Antibody recognition of a DUF732 domain-containing protein

The target, a DUF732 domain-containing protein from Kibdelosporangium phytohabitans: MLGGGGIANASSQLEATISPATDVIQQDDGQLDPRIEKILNHNETVAAHVAYKAGEASACDFLKKKYGTLAKAACKKLYEAAAVLKDAPAKNQCLRGSSTSHEPYVKFQYVQCK

The starting antibody Fv: VH: QVQLVQSGAEVKKPGSSVKVSCKASGYNFTDDFFHWVRQAPGQGLEWMGWIYFELNVVQYNEKFKGRVTITADKSTSTAYMELSSLRSEDTAVYYCARQKGEEYYWGQGTTVTVSS VL: DIQMTQSPSSLSASVGDRVTITCKASQNIDNYLAWYQQKPGKAPKSLISSASTLESGVPSRFSGSGSGTDFTLTISSLQPEDFATYFCQQYFIAPRTFGQGTKVEIK

The two are predicted to dock like this:
Amino acid sequence: MLGGGGIANASSQLEATISPATDVIQQDDGQLDPRIEKILNHNETVAAHVAYKAGEASACDFLKKKYGTLAKAACKKLYEAAAVLKDAPAKNQCLRGSSTSHEPYVKFQYVQCK
Amino acid sequence: QVQLVQSGAEVKKPGSSVKVSCKASGYNFTDDFFHWVRQAPGQGLEWMGWIYFELNVVQYNEKFKGRVTITADKSTSTAYMELSSLRSEDTAVYYCARQKGEEYYWGQGTTVTVSS
Amino acid sequence: DIQMTQSPSSLSASVGDRVTITCKASQNIDNYLAWYQQKPGKAPKSLISSASTLESGVPSRFSGSGSGTDFTLTISSLQPEDFATYFCQQYFIAPRTFGQGTKVEIK
Repeated sequence: MLGGGGIANASSQLEATISPATDVIQQDDGQLDPRIEKILNHNETVAAHVAYKAGEASACDFLKKKYGTLAKAACKKLYEAAAVLKDAPAKNQCLRGSSTSHEPYVKFQYVQCK
Repeated sequence: QVQLVQSGAEVKKPGSSVKVSCKASGYNFTDDFFHWVRQAPGQGLEWMGWIYFELNVVQYNEKFKGRVTITADKSTSTAYMELSSLRSEDTAVYYCARQKGEEYYWGQGTTVTVSS
Repeated sequence: DIQMTQSPSSLSASVGDRVTITCKASQNIDNYLAWYQQKPGKAPKSLISSASTLESGVPSRFSGSGSGTDFTLTISSLQPEDFATYFCQQYFIAPRTFGQGTKVEIK
């Protein structure tokens, strides 16, 4: 509909990559799937919350722009994974997106901002 | 039931600003989005932006390069759109539309004419 | 920005005719497409969301279909009150953009 998308101006610039996959040795658990995470600042986290409230399309657009390869799942799955955004973030909360080994391949949670 | 009443028609000179209001009647506006859309004579619709009423979070169409400011006043249940540095091509009917969940309610439109 | 291109720009049809309007997006928008009806001098009216979901109070002669980039609005049996301009709009990626409109006139 006409709603949503309050986050396009916040920019879709970065995806977090902690290390190249070639740097990970098979000996450590999960090292074939290098840990990737990105934590939004508080203003971006408020924007994420609003995008979620605007609907699936807006949430998907925002999350794909902000999290890049972490947010590669189909929009419906990504929206379901981001259900924490149903609640507004507290003043010191920031949205963390981190890789997982199972669909939707990302987990979202509020963490304390730094 | 739910009504959106917009401010009256305006005639403006190039370089000036216009502020259009959109007053909502009814009950609580938690989770409501207010959109602004304009339509030049004989033309299609152009989305200008929206405001999420509860938190005053806005998104703008970049086309307007910071000339548009969207605000809201919770105490009067009124959304505002201000367009600055007016040009003749800003002559249009300006609509507000309230999004409540998946339902949309449109104001009657406000004609803004920009002429020398 | 995602461009929305409607076809045709205008058409003439008789009461009872089946009318088909198409809308093409410049890139994949999944099913995040809406259709609006606008009569002269009035605000737009929402008809369809999510490509195919009729809004409350919209007559069943209206239907929408499509996904990805190609979308269609169909009026199965045109009525006199259906004279209007019809717009598609994508709401997948900001800025939300509209097609240029299709004016439906009665012969």

The site is a helical surface combining nonpolar Val46, Ala47, Val50, Ala54 and Ala57 with charged Lys53, Glu56, Asp61 and Lys65. Antibody residues are marked HC (heavy chain) or LC (light chain) and numbered sequentially along each chain; unmarked residues belong to the target. Nothing here was assayed: every structure and effect on binding is a model's prediction. Each candidate is compared with the parent sequence, the best design up to that point.

The first candidate is HC D31N + L55F + V57A. HC Asp31 forms a salt bridge with Lys53, HC Leu55 grazes Val46, His49 and Val50, and HC Val57 rests on Val50. The candidate underperforms by a wide margin in silico and cannot be placed reliably on the target. Losing the charge pair or reshaping the cover over Val50 could each be responsible.

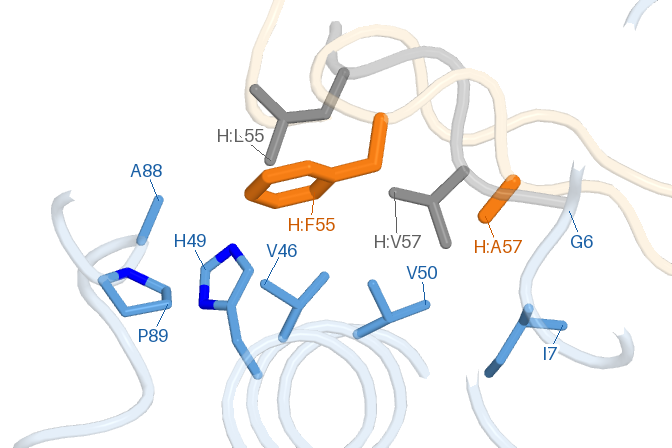
HC L55F + V57A near Val46, His49 and Val50, with old side chains gray, new ones orange and target residues blue. In every panel, a dashed line is a polar contact in that particular model; only those that persist from model to model count as bonds in the text.

HC V58T + Y104V replaces residues that have no consistent hold on the target. In silico it underperforms. Its binding mode is uncertain, and the contacts offer no explanation.

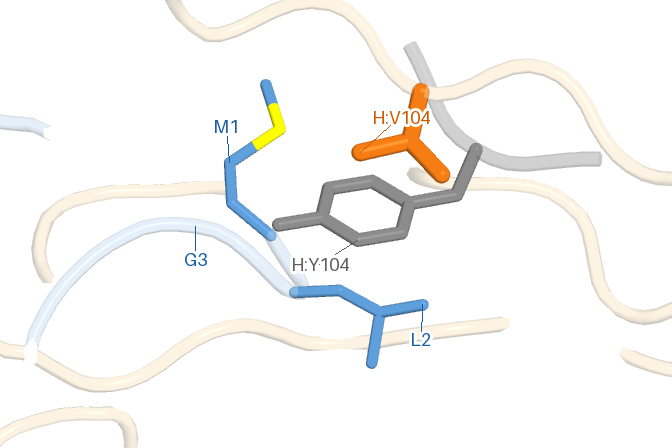
HC Y104V with Met1, Leu2 and Gly3.

HC L55H + V57L alters the leucine skimming Val46, His49 and Val50 and the valine lying against Val50. This pair underperforms heavily in silico, with no dependable placement. A more polar histidine or a differently branched leucine may fit this largely nonpolar patch poorly.

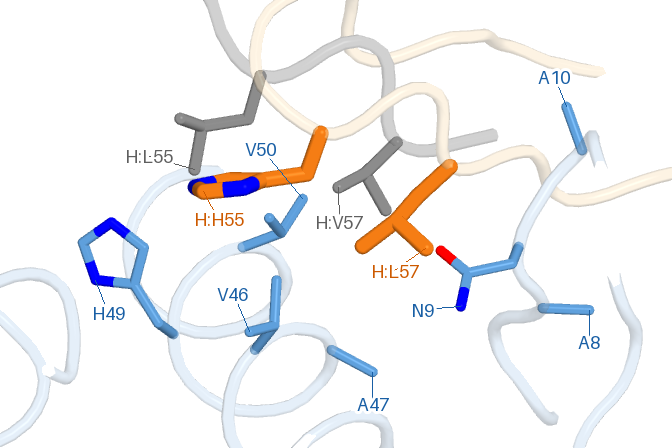
HC L55H + V57L beside Val46, Ala47, His49 and Val50.

HC V57Y + LC A94L changes the same valine on Val50, along with an alanine that just reaches Asp61 and Lys65. The candidate outperforms by a wide margin in silico and becomes the parent sequence. HC Tyr57 spreads across Val46, Ala47 and Val50, while LC Leu94 makes no lasting contact. HC Asp31 also settles against Lys53, and LC Phe92 leaves Cys75. The ring's broader nonpolar coverage is the likeliest cause, although the edits are not tested separately.

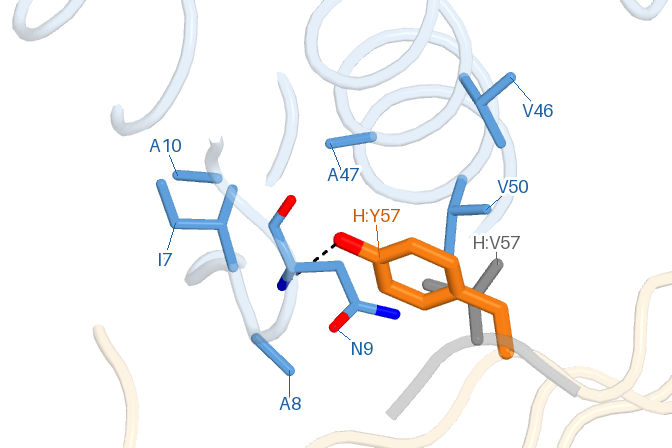
HC V57Y with Val46, Ala47 and Val50.

In HC Y52K + LC I93L, the outgoing tyrosine lies on Val50 and Lys53, and the isoleucine on Asp61. The result underperforms badly in silico. No trustworthy complex emerges; plausibly lysine sacrifices the flat packing surface and sets a like charge beside Lys53, though the light-chain edit may contribute.

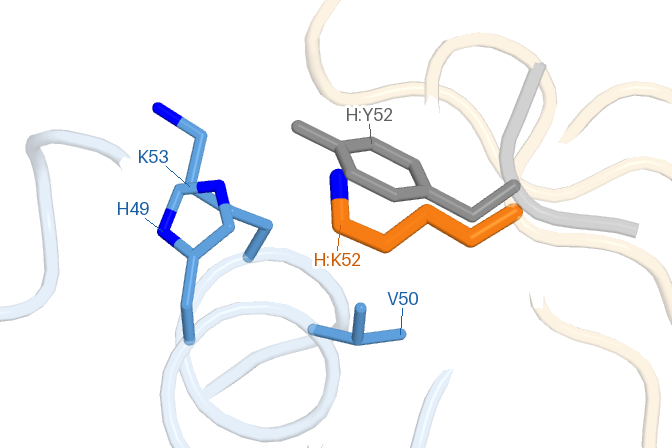
HC Y52K laid onto the parent sequence's pose, near His49, Val50 and Lys53.

HC F33M + LC L94W exchanges a ring spanning Val50, Lys53 and Ala54, and a leucine with no regular partner. In silico, the candidate greatly underperforms. HC Met33 keeps Lys53 and Ala54 but loses Val50, and LC Trp94 hydrogen-bonds to Ser58. HC Trp50 picks up Val50 and HC Tyr52 picks up His49, while packing of HC Asp31 on Lys53 and LC Ile93 on Asp61 disappears. The new contacts apparently cannot repay these losses.

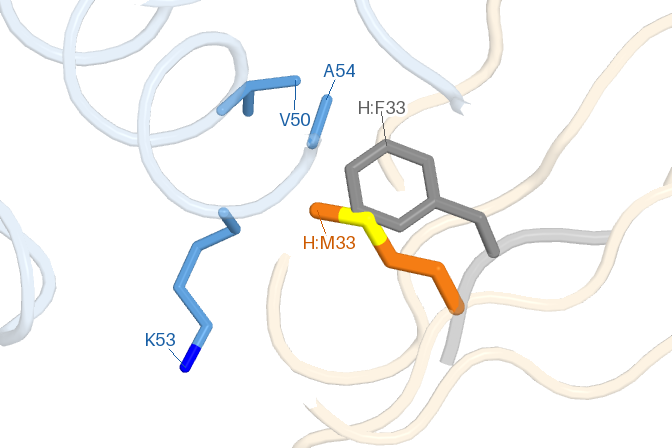
HC F33M against Val50, Lys53 and Ala54.

HC Y52I changes only the tyrosine on Val50 and Lys53. It underperforms severely in silico and leaves the binding mode unresolved. Since isoleucine is also hydrophobic, the position seems to need something more specific, probably the ring's reach and flat shape.

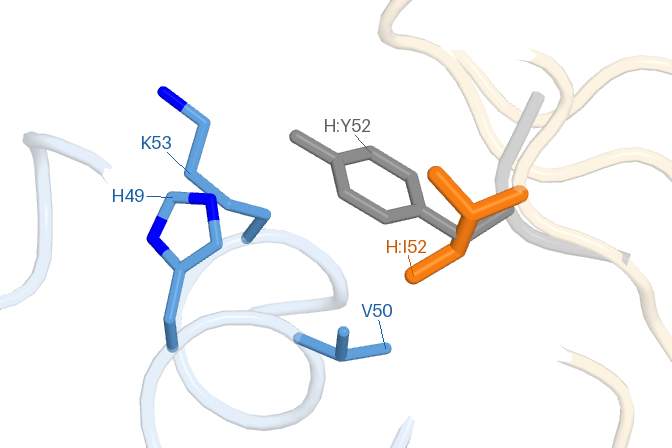
HC Y52I laid onto the parent sequence's pose, with His49, Val50 and Lys53.

The next candidate is HC V58L + LC Y32H + LC S49F. Of the original residues only LC Tyr32 engages the target steadily, hydrogen-bonding to Glu56 and packing against Glu56 and Ala57. The combination underperforms by a large margin in silico. LC His32 retains only Ala57, and the other new side chains find no partner. LC Ile93 also loses Asp61, and LC Arg96 its hydrogen bond to Ser58. The shorter ring's failure to reach Glu56 is a likely factor.

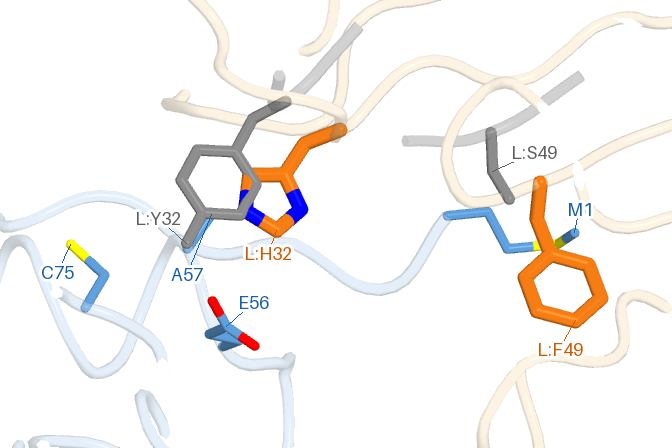
LC Y32H + S49F with Met1, Glu56, Ala57 and Cys75.

HC F29L + Y57V + V58P edits the tyrosine covering Val46, Ala47 and Val50, plus two residues without stable target contacts. It underperforms in silico. The antibody shifts, HC Val57 reaches only Val50, and the other two positions stay disengaged. This fits a benefit from the tyrosine, though proline could also distort the loop.

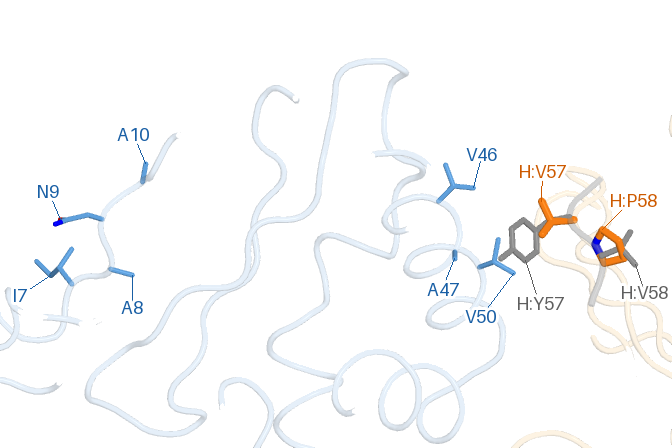
HC Y57V + V58P near Val46, Ala47 and Val50.

HC Q99R + LC E55Q replaces a glutamine hydrogen-bonded to the backbone of Ala54 and a glutamate with no fixed partner. In silico this candidate underperforms the parent sequence. HC Arg99 gives up the bond and merely brushes Lys53, while LC Gln55 stays unengaged. Trading a backbone bond for neighboring positive charges probably accounts for the decline.

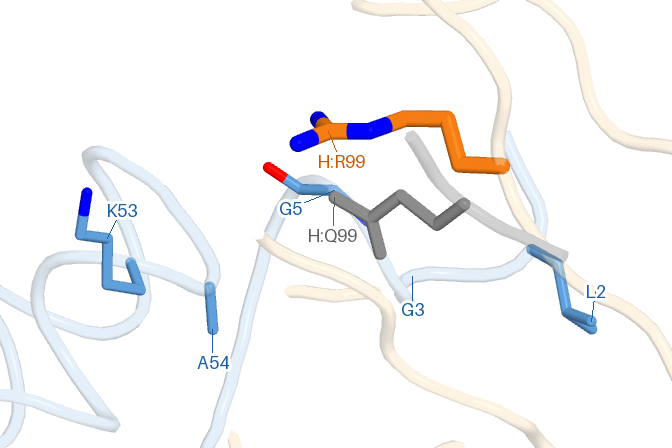
HC Q99R with Lys53 and Ala54.

HC F33N + HC Y52E + LC R96Y replaces the ring on Val50, Lys53 and Ala54, the ring on Val50 and Lys53, and the arginine bonded to Ser58. The candidate underperforms drastically in silico, without a credible docked arrangement. Glutamate could in principle pair with Lys53, but polar side chains presumably cover Val50 poorly, and the arginine's loss may add to the cost.

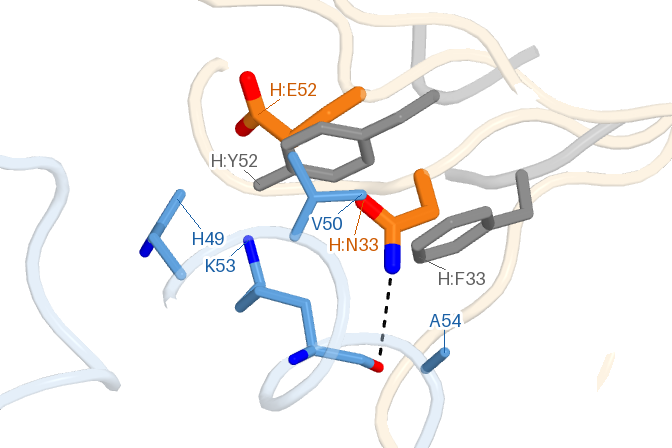
HC F33N + Y52E beside His49, Val50, Lys53 and Ala54.

LC D30V replaces an aspartate in marginal contact with Cys75. It outperforms in silico and is carried forward as the parent sequence. LC Val30 has no steady contact itself, but the antibody repositions: LC Tyr91 gains packing on Ala57, and LC Phe92 on Ala57 and Asp61, while LC Ile93 loosens from Asp61 and LC Arg96 releases Ser58. The benefit seems indirect, perhaps from removing a negative charge near a surface bearing Glu56 and Asp61.

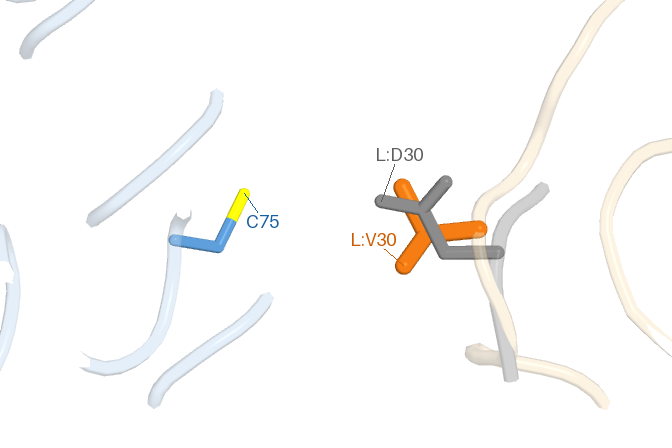
LC D30V near Cys75.

HC F29L + LC E55Q + LC I93T changes two residues lacking regular contacts and an isoleucine that now only skirts Asp61 and Lys65. In silico the candidate outperforms, and all three edits enter the parent sequence. The pose moves, LC Thr93 hydrogen-bonds to Asp61 and Lys65, and LC Arg96 regains Ser58; the other edited positions remain unengaged. A hydroxyl can both donate and accept hydrogen bonds, making threonine the probable, though not isolated, source of the gain.

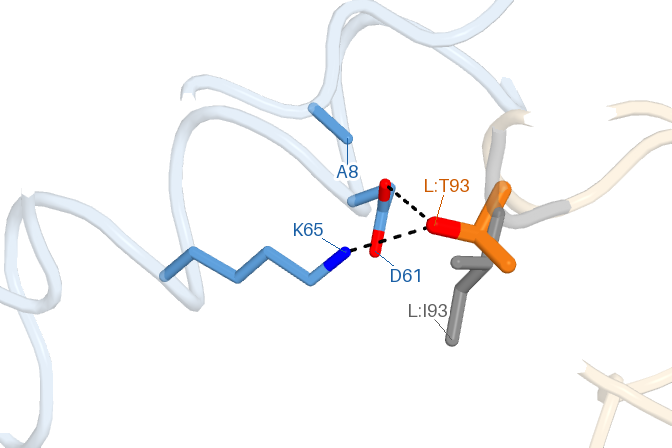
LC I93T with Asp61 and Lys65, the previous binder laid onto the new pose.

LC Y91H swaps a ring that leans on Ala57. The candidate performs on a par with the parent sequence in silico and is not adopted. The pose adjusts and LC His91 only grazes Ala57, suggesting that this contact contributes little.

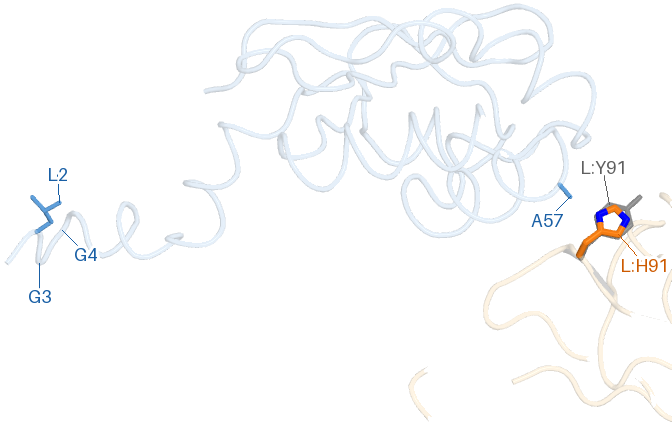
LC Y91H with Ala57, Leu2, Gly3 and Gly4.

LC Y32R replaces the tyrosine that hydrogen-bonds to Glu56 and now packs against Glu56, Ala57 and Cys75. It underperforms sharply in silico. LC Arg32 keeps Ala57 and forms a salt bridge with Asp61, and LC Arg96 gains contact with Gly3. However, LC Thr93 loses its bond to Asp61, LC Tyr91 leaves Ala57, and HC Trp50 leaves Ala54. Like histidine, arginine abandons Glu56, and the new charge pair apparently cannot compensate.

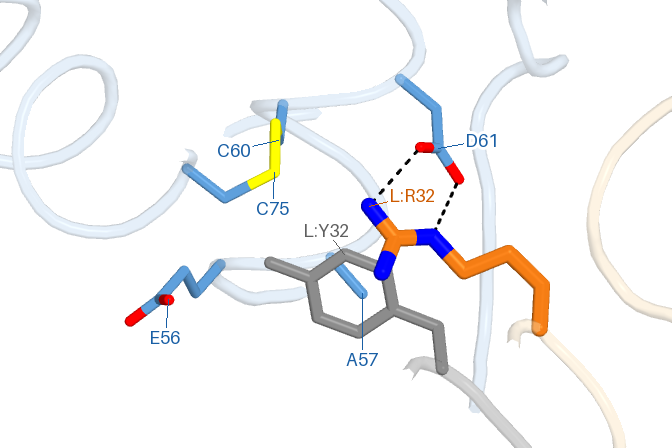
LC Y32R among Glu56, Ala57, Cys60, Asp61 and Cys75.

The best design overall carries HC F29L + V57Y and LC D30V + E55Q + I93T + A94L. It far outperforms the starting antibody in silico, with a confidently modelled interface.

Its sequence: VH: QVQLVQSGAEVKKPGSSVKVSCKASGYNLTDDFFHWVRQAPGQGLEWMGWIYFELNYVQYNEKFKGRVTITADKSTSTAYMELSSLRSEDTAVYYCARQKGEEYYWGQGTTVTVSS VL: DIQMTQSPSSLSASVGDRVTITCKASQNIVNYLAWYQQKPGKAPKSLISSASTLQSGVPSRFSGSGSGTDFTLTISSLQPEDFATYFCQQYFTLPRTFGQGTKVEIK

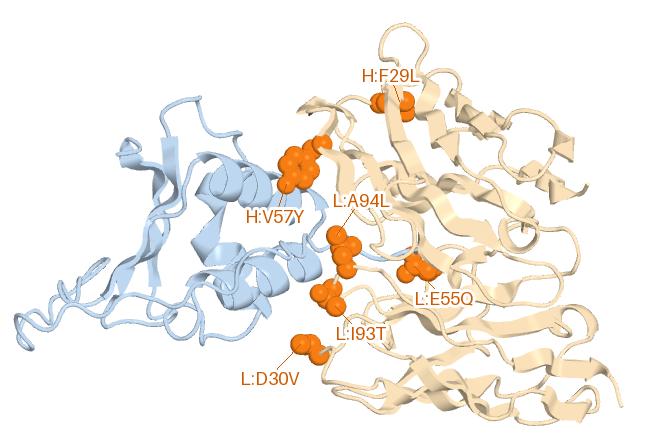
The final complex, target pale blue and antibody pale orange, with side chains that differ from the start as orange spheres.

The predictions favor aromatic cover over the target's nonpolar helical patch: HC Tyr57 on Val46, Ala47 and Val50, HC Phe33 and HC Tyr52 on Val50 and Lys53, and HC Trp50 beside HC Phe33 on Ala54. Along the polar stretch they favor well-placed hydrogen bonds, from HC Gln99 to the Ala54 backbone, LC Tyr32 to Glu56, LC Arg96 to Ser58, and LC Thr93 to Asp61 and Lys65. LC Phe92 adds packing on Cys60 and Asp61, LC position 30 prefers valine to aspartate, and LC position 91 tolerates histidine. They argue against aliphatic or polar replacements for HC Phe33 and HC Tyr52, positive charge beside Lys53, and giving up LC Tyr32, even for a new salt bridge.